Q: Which surface of the target does this minibinder cover? The target is a thioredoxin family protein from Breznakia.

Target sequence: MKHCKWMLALLSLTFIITGCFNSRNSEKSMEIDAETVIEKTVNRETFLLLIVNDDCDPCEDLMSLIKVPLAKNQITLYRLNYADVSNDMADQLQLMLTSYSSWPALVYVKDGEVYSGSVYEYSLDPEGWETWLINQGLIPQN

Starting binder, 78 residues: DSEKIRKQMIKMLKIFKKELKKGDADEEFLDRLVDFMKKVRKFIKDGGGDEEELKELFAEGKEILMDYLKKKMEKKKQ

Computed backbone of the complex, before any changes:
Amino acid sequence: MKHCKWMLALLSLTFIITGCFNSRNSEKSMEIDAETVIEKTVNRETFLLLIVNDDCDPCEDLMSLIKVPLAKNQITLYRLNYADVSNDMADQLQLMLTSYSSWPALVYVKDGEVYSGSVYEYSLDPEGWETWLINQGLIPQN
Amino acid sequence: DSEKIRKQMIKMLKIFKKELKKGDADEEFLDRLVDFMKKVRKFIKDGGGDEEELKELFAEGKEILMDYLKKKMEKKKQ
Repeated sequence: MKHCKWMLALLSLTFIITGCFNSRNSEKSMEIDAETVIEKTVNRETFLLLIVNDDCDPCEDLMSLIKVPLAKNQITLYRLNYADVSNDMADQLQLMLTSYSSWPALVYVKDGEVYSGSVYEYSLDPEGWETWLINQGLIPQN
Repeated sequence: DSEKIRKQMIKMLKIFKKELKKGDADEEFLDRLVDFMKKVRKFIKDGGGDEEELKELFAEGKEILMDYLKKKMEKKKQ
């Protein structure tokens, strides 16, 4: 009897402490694969996706610009490297997330849908990233 | 615009074809797909120019695909 209550208390404290520290550490960008992106989408989740590619200096530039503003606002950034995406998954991604033609791109998926204006392509407007994040409601206006 | 949706419709039909070739589609998906394809054939027979009907057809097909993929992923987790 006392051993069960004592162990449950220790397990609860361990989960709380681990959860708190891990939660703070998990407010960073997260790599995901195409299958997970499709899964989140068909489950009607809302999430922010960064699409990058190999050997992409503009991808590094955008990541450095958005990382701190997103973290300050507790926005999880999911990162997909298109170089890792199979041809089959690429077709599904483009259908689900709307076509995009350049890297890096930000896609804000809302309840499994991508609306007009919910795709940002850095190469088309490199200085527009902050305004775009504000327009999506992801970071506050200054 | 209308051309973008037509390209997306073709891409979706190619995905349906590829998934059918795998041979593991369930009966509910097949029934929905057959009914959907009847509507697509009628749309083409009627001239294929009604943009609002095209949008509705694309939305219906996408919903069928999303439901199918969700079920497939749920089975994979078993």

A: The binder's first and third helices cover a largely helical patch. The target's Ile38, Val42, Leu95 and Met96 supply nonpolar surface, with acidic residues such as Glu35, Glu39, Asp91 and Glu113 alongside. All structures and binding changes here come from computation on predicted interfaces, not from measurement.

Q: Ile15Val/Met73Phe in the binder: keep or toss, binding-wise?

A: Keep; predicted binding improves, making this the running best. On the first helix, Val15 retains target Leu95 but gives up Asp91 and Gln92. On the third, Phe73 adds target Glu35 and Val42 to methionine's Ile38 and Glu39. The broad ring plausibly helps, though neither change is tested alone.

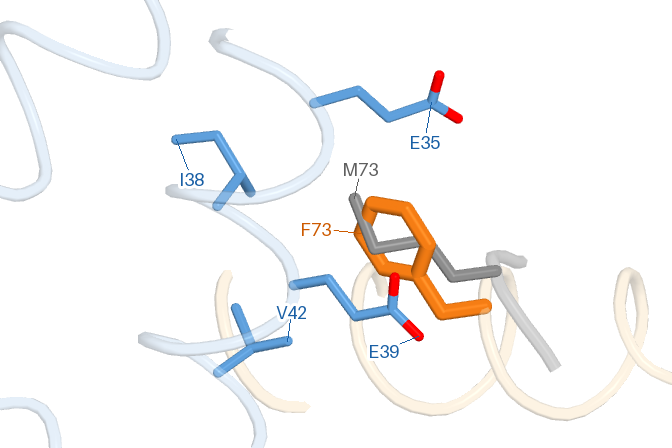
Met73Phe, with the old side chain gray, the new one orange, and target Glu35, Ile38, Glu39 and Val42 blue. These views use one predicted model apiece and draw its polar contacts as dashes; only those that persist from model to model count as bonds in the text.

Q: How does binding shift, if at all, with Lys62Arg?

A: Sharply upward in the prediction, so the change carries forward. This third-helix lysine lies against target Met96 and hydrogen-bonds to its backbone. Arginine adds backbone bonds to target Leu95 and Gly112 and a salt bridge with Glu113, probably because its guanidinium group can reach several acceptors at once.

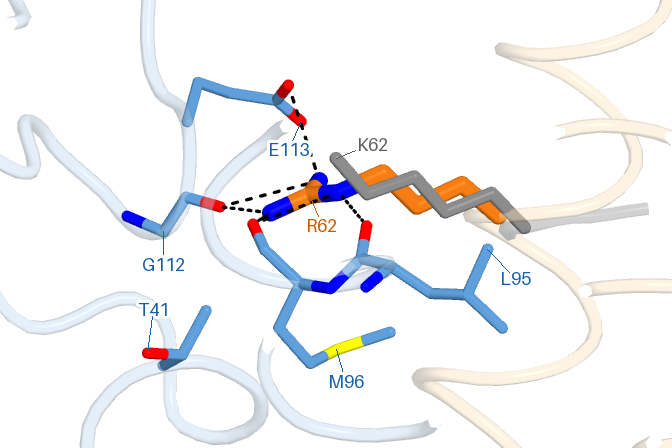
Lys62Arg beside target Leu95, Met96, Gly112 and Glu113.

Q: With Arg62Met, is binding tightened or loosened?

A: Greatly loosened, as modelled, so arginine stays. Methionine rests against target Leu95 and Met96, but its side chain can supply neither the hydrogen bonds nor the salt bridge. The binder's Leu65 also loses contact with both residues.

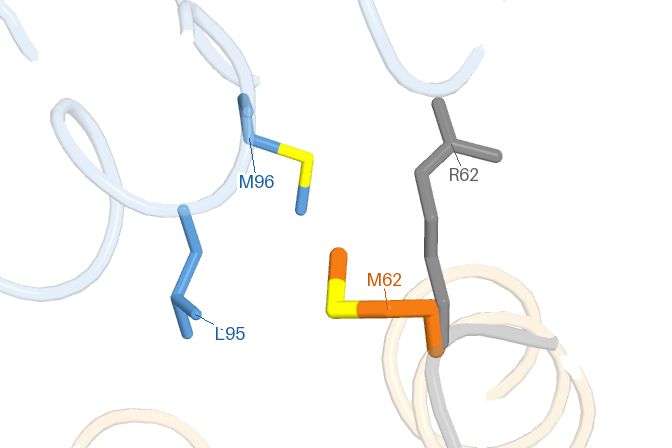
Arg62Met beside target Leu95 and Met96, with the old binder overlaid on the new pose.

Q: Is the Phe73Asn candidate a weaker or stronger partner?

A: Much weaker, the prediction says. Small, polar asparagine only grazes target Glu39 and Val42, suggesting that the ring's wide coverage matters. Phenylalanine stays.

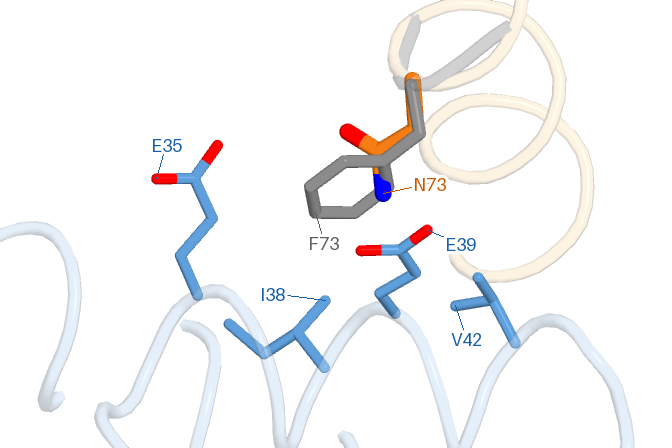
Phe73Asn with target Glu35, Ile38, Glu39 and Val42.

Q: Arg62Ile: keep or toss?

A: Toss; computed binding worsens greatly. Isoleucine touches target Leu95 but forfeits the backbone bonds and the pairing with Glu113. Nonpolar contact again seems a poor substitute.

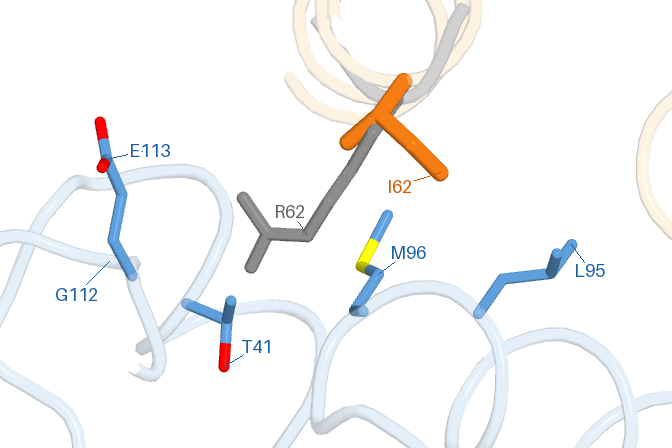
Arg62Ile near target Leu95, Met96, Gly112 and Glu113.

Q: Does binding shift with Ile10Ala?

A: It is predicted to shift upward, and this becomes the running best. Neither side chain at this first-helix position holds a steady contact with the target, so the contacts don't explain the gain.

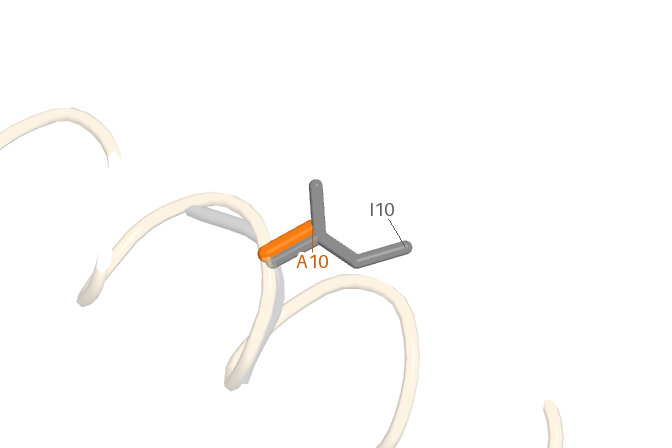
Ile10Ala, with no target residue near enough to draw.

Q: Does Lys77Arg tighten or loosen binding?

A: Seemingly neither, in the model. Either positive side chain at this end of the third helix forms a salt bridge with target Glu39. The running best retains lysine.

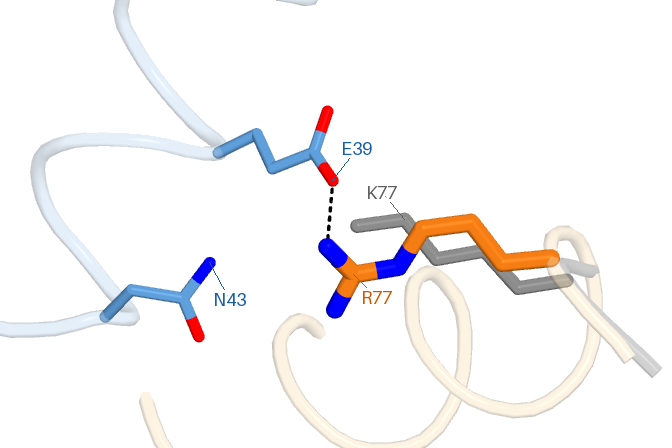
Lys77Arg with target Glu39 and Asn43.

Q: Is Lys14Glu/Val15Ile/Lys77Arg a weaker or stronger partner?

A: Weaker by prediction, so it is dropped. Glu14 loses lysine's salt bridge to target Asp91, Ile15 adds contact with target Gln92, and Arg77 still pairs with Glu39. The binder's Lys11 also loses its hydrogen bond to target Gln94. Reversing a charge near an aspartate is a plausible cause, but it isn't isolated.

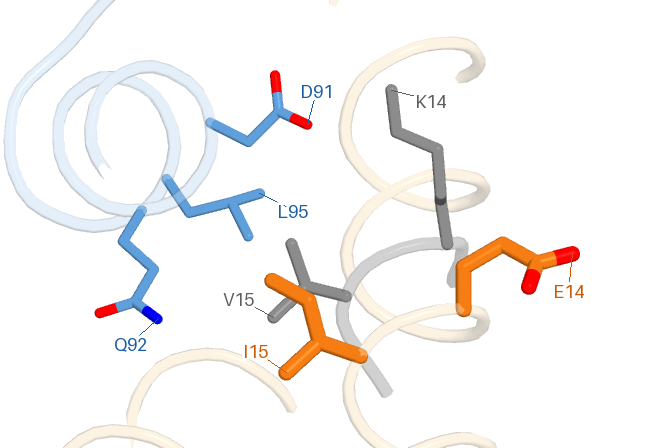
Val15Ile and Lys14Glu near target Asp91, Gln92 and Leu95.

Q: Keep or toss Arg41Gln/Phe73Leu?

A: Toss; expected binding worsens. Binder position 41, on the second helix, has no lasting target contact either way. Leu73 keeps target Glu35 and Glu39 but misses the nonpolar Ile38 and Val42, which may account for the pair's decline.

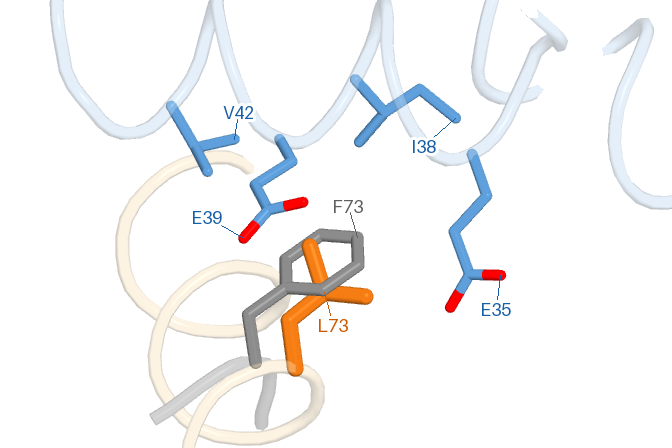
Phe73Leu beside target Glu35, Ile38, Glu39 and Val42.

Q: Which way, if any, does Leu65Met/Leu69Ile/Lys70Phe move binding?

A: Far downward, as computed, and it is set aside. In the running best, these third-helix residues meet the target at Leu95 and Met96, at Gln92, and at Val42, respectively. The candidate cannot be placed reliably, so its contacts are unknown and no single change can be blamed.

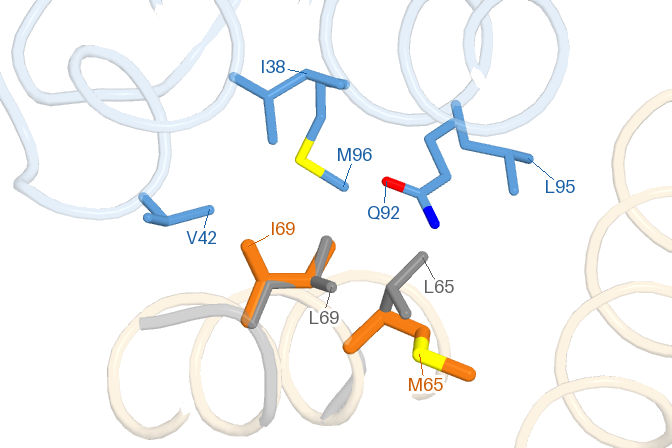
Leu69Ile and Leu65Met overlaid on the earlier pose, near target Val42, Gln92, Leu95 and Met96.

Q: With Lys18His/Arg62Asn/Lys77His, is binding tighter or looser?

A: Far looser, the model suggests, so none is kept. The original residues form salt bridges with target Asp88, Glu113 and Glu39, respectively. Shorter, mostly neutral replacements would probably give those up, but the new pose is too uncertain to tell.

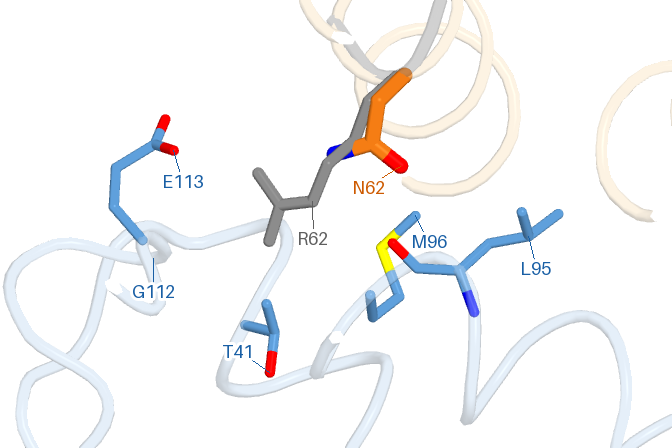
Arg62Asn overlaid on the earlier pose, near target Leu95, Met96, Gly112 and Glu113.

Q: Does Gln8Ser make a weaker or stronger partner?

A: Apparently neither, in the prediction, so glutamine stays. On the first helix, it hydrogen-bonds to the backbone of target Gln94, whereas serine merely brushes Leu95. That bond seems dispensable.

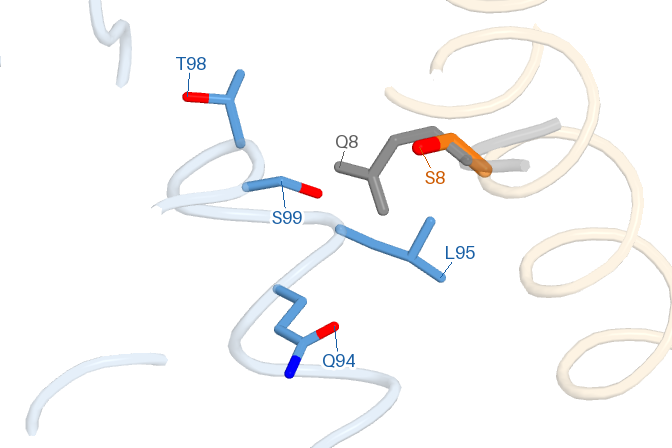
Gln8Ser with target Gln94, Leu95, Thr98 and Ser99.

Q: Leu65Ala: keep or toss?

A: Toss; predicted binding falls steeply. Alanine still meets target Leu95 but no longer reaches Met96. First-helix contacts also rearrange, with Lys18 replacing Lys11 in a salt bridge to target Asp91. Leucine's bulk may help seat the binder.

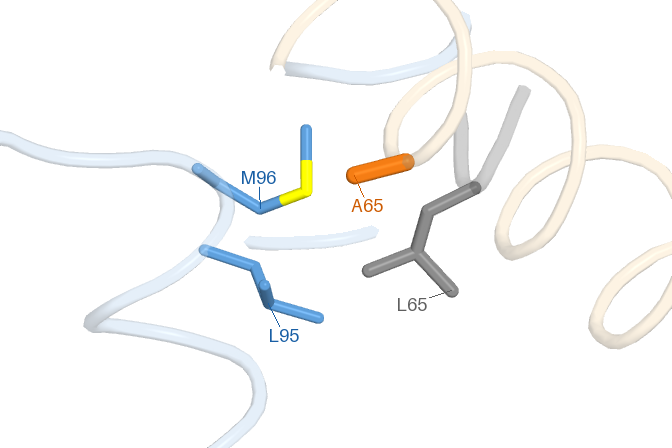
Leu65Ala beside target Leu95 and Met96.

Q: How does binding respond to Arg62Tyr?

A: Modelled binding drops a long way, and arginine remains. Tyrosine lies against target Leu95 and Met96, the pose shifts, and arginine's backbone bonds and salt bridge vanish. A large ring apparently cannot replace that polar network.

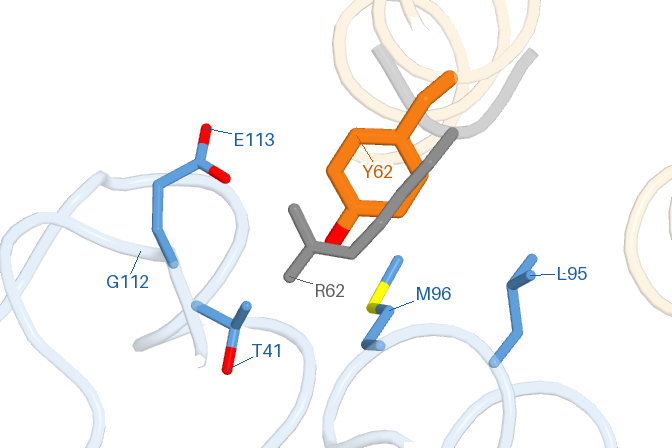
Arg62Tyr with target Leu95, Met96, Gly112 and Glu113.

Q: Is binding tightened or loosened by Gln8Glu?

A: Loosened, by the look of the prediction, so it is discarded. Glutamate trades the bond to target Gln94 for one to Ser99, and the binder's Lys11 loses its salt bridge to Asp91. Since serine sheds the Gln94 bond harmlessly, added negative charge near an acidic surface is the likelier problem.

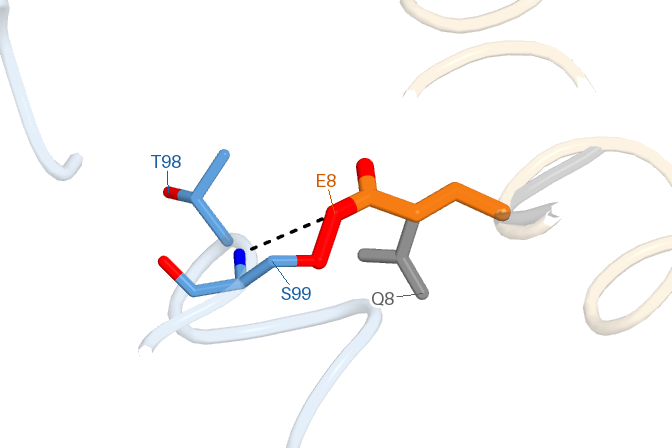
Gln8Glu near target Thr98 and Ser99, with the old binder overlaid on the new pose.

Q: Is the Leu65Val candidate weaker or stronger?

A: Much weaker, as computed, so leucine stays. Valine still touches target Leu95 and Met96, so its own contacts don't explain the drop. The binder's Gln8 and Lys11 lose contacts, however, hinting that a shorter side chain here seats the first helix differently, as with alanine.

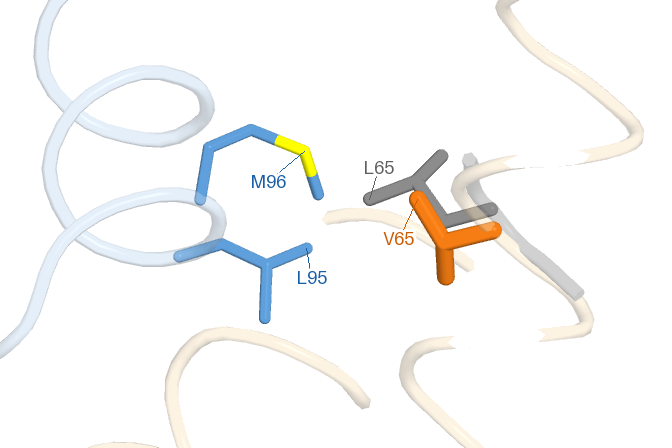
Leu65Val with target Leu95 and Met96.

Q: Gln8Met/Met12Leu/Val34Ala: keep or toss?

A: Keep; predicted binding improves, giving a new running best. Met8 exchanges the backbone bond to target Gln94 for nonpolar contact with Leu95, which Leu12 touches just as methionine does. Position 34, on the second helix, has no steady target contact before or after. Enclosing Leu95 more fully may help, but the credit belongs to the set.

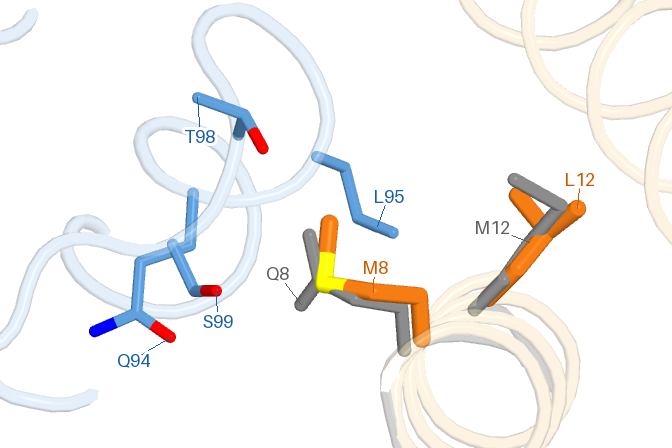
Gln8Met and Met12Leu near target Gln94, Leu95, Thr98 and Ser99.

Q: How does binding shift, if at all, with Lys76Asn?

A: It stays about level in the model, and lysine is retained. Asparagine loses the salt bridge to target Glu35 and gains no steady contact. That pairing, near the third helix's tip, apparently contributes little.

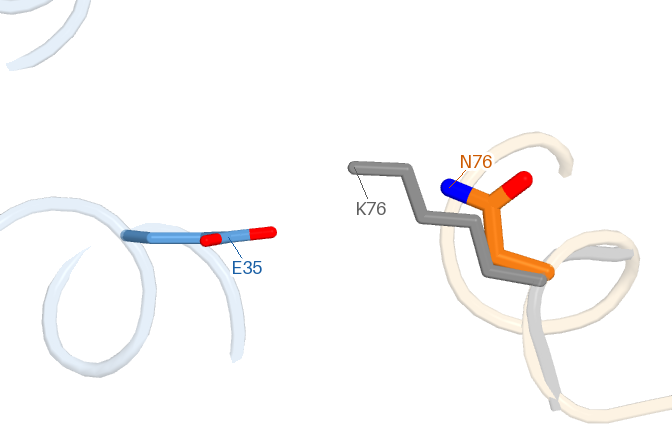
Lys76Asn beside target Glu35.

Q: Which design comes out best overall?

A: The one carrying Gln8Met/Ile10Ala/Met12Leu/Ile15Val/Val34Ala/Lys62Arg/Met73Phe. It is predicted to bind far better than the start, with a confidently modelled interface.

Its sequence: DSEKIRKMMAKLLKVFKKELKKGDADEEFLDRLADFMKKVRKFIKDGGGDEEELKELFAEGREILMDYLKKKFEKKKQ

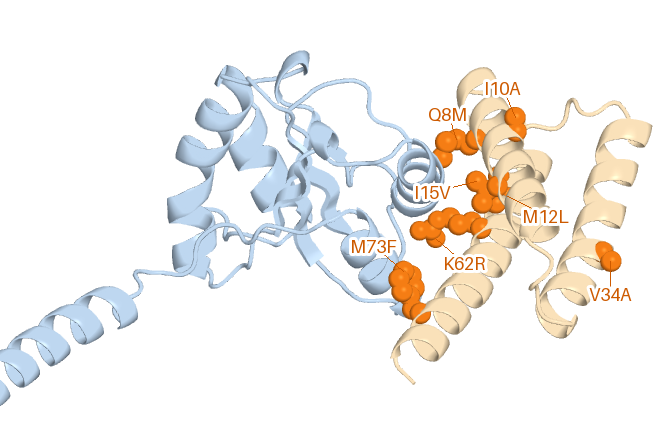
The whole final complex, with the target pale blue, the binder pale orange and side chains that differ from the start as orange spheres.

Q: What does this target want from a binder?

A: The predictions favor arginine at binder position 62, bonding to the target's backbone and Glu113; leucine at 65, covering target Leu95 and Met96; and phenylalanine at 73, reaching target Ile38 and Val42. In the best design, nonpolar binder residues at 8, 12, 15 and 58 surround Leu95, while Lys11, Lys14 and Lys18 pair with the target's aspartates. The third helix's tip is more tolerant, accepting asparagine at 76 or arginine at 77.

The predictions argue against nonpolar or aromatic replacements at 62, smaller side chains at 65 or 73, and negative charge at 8 and possibly 14.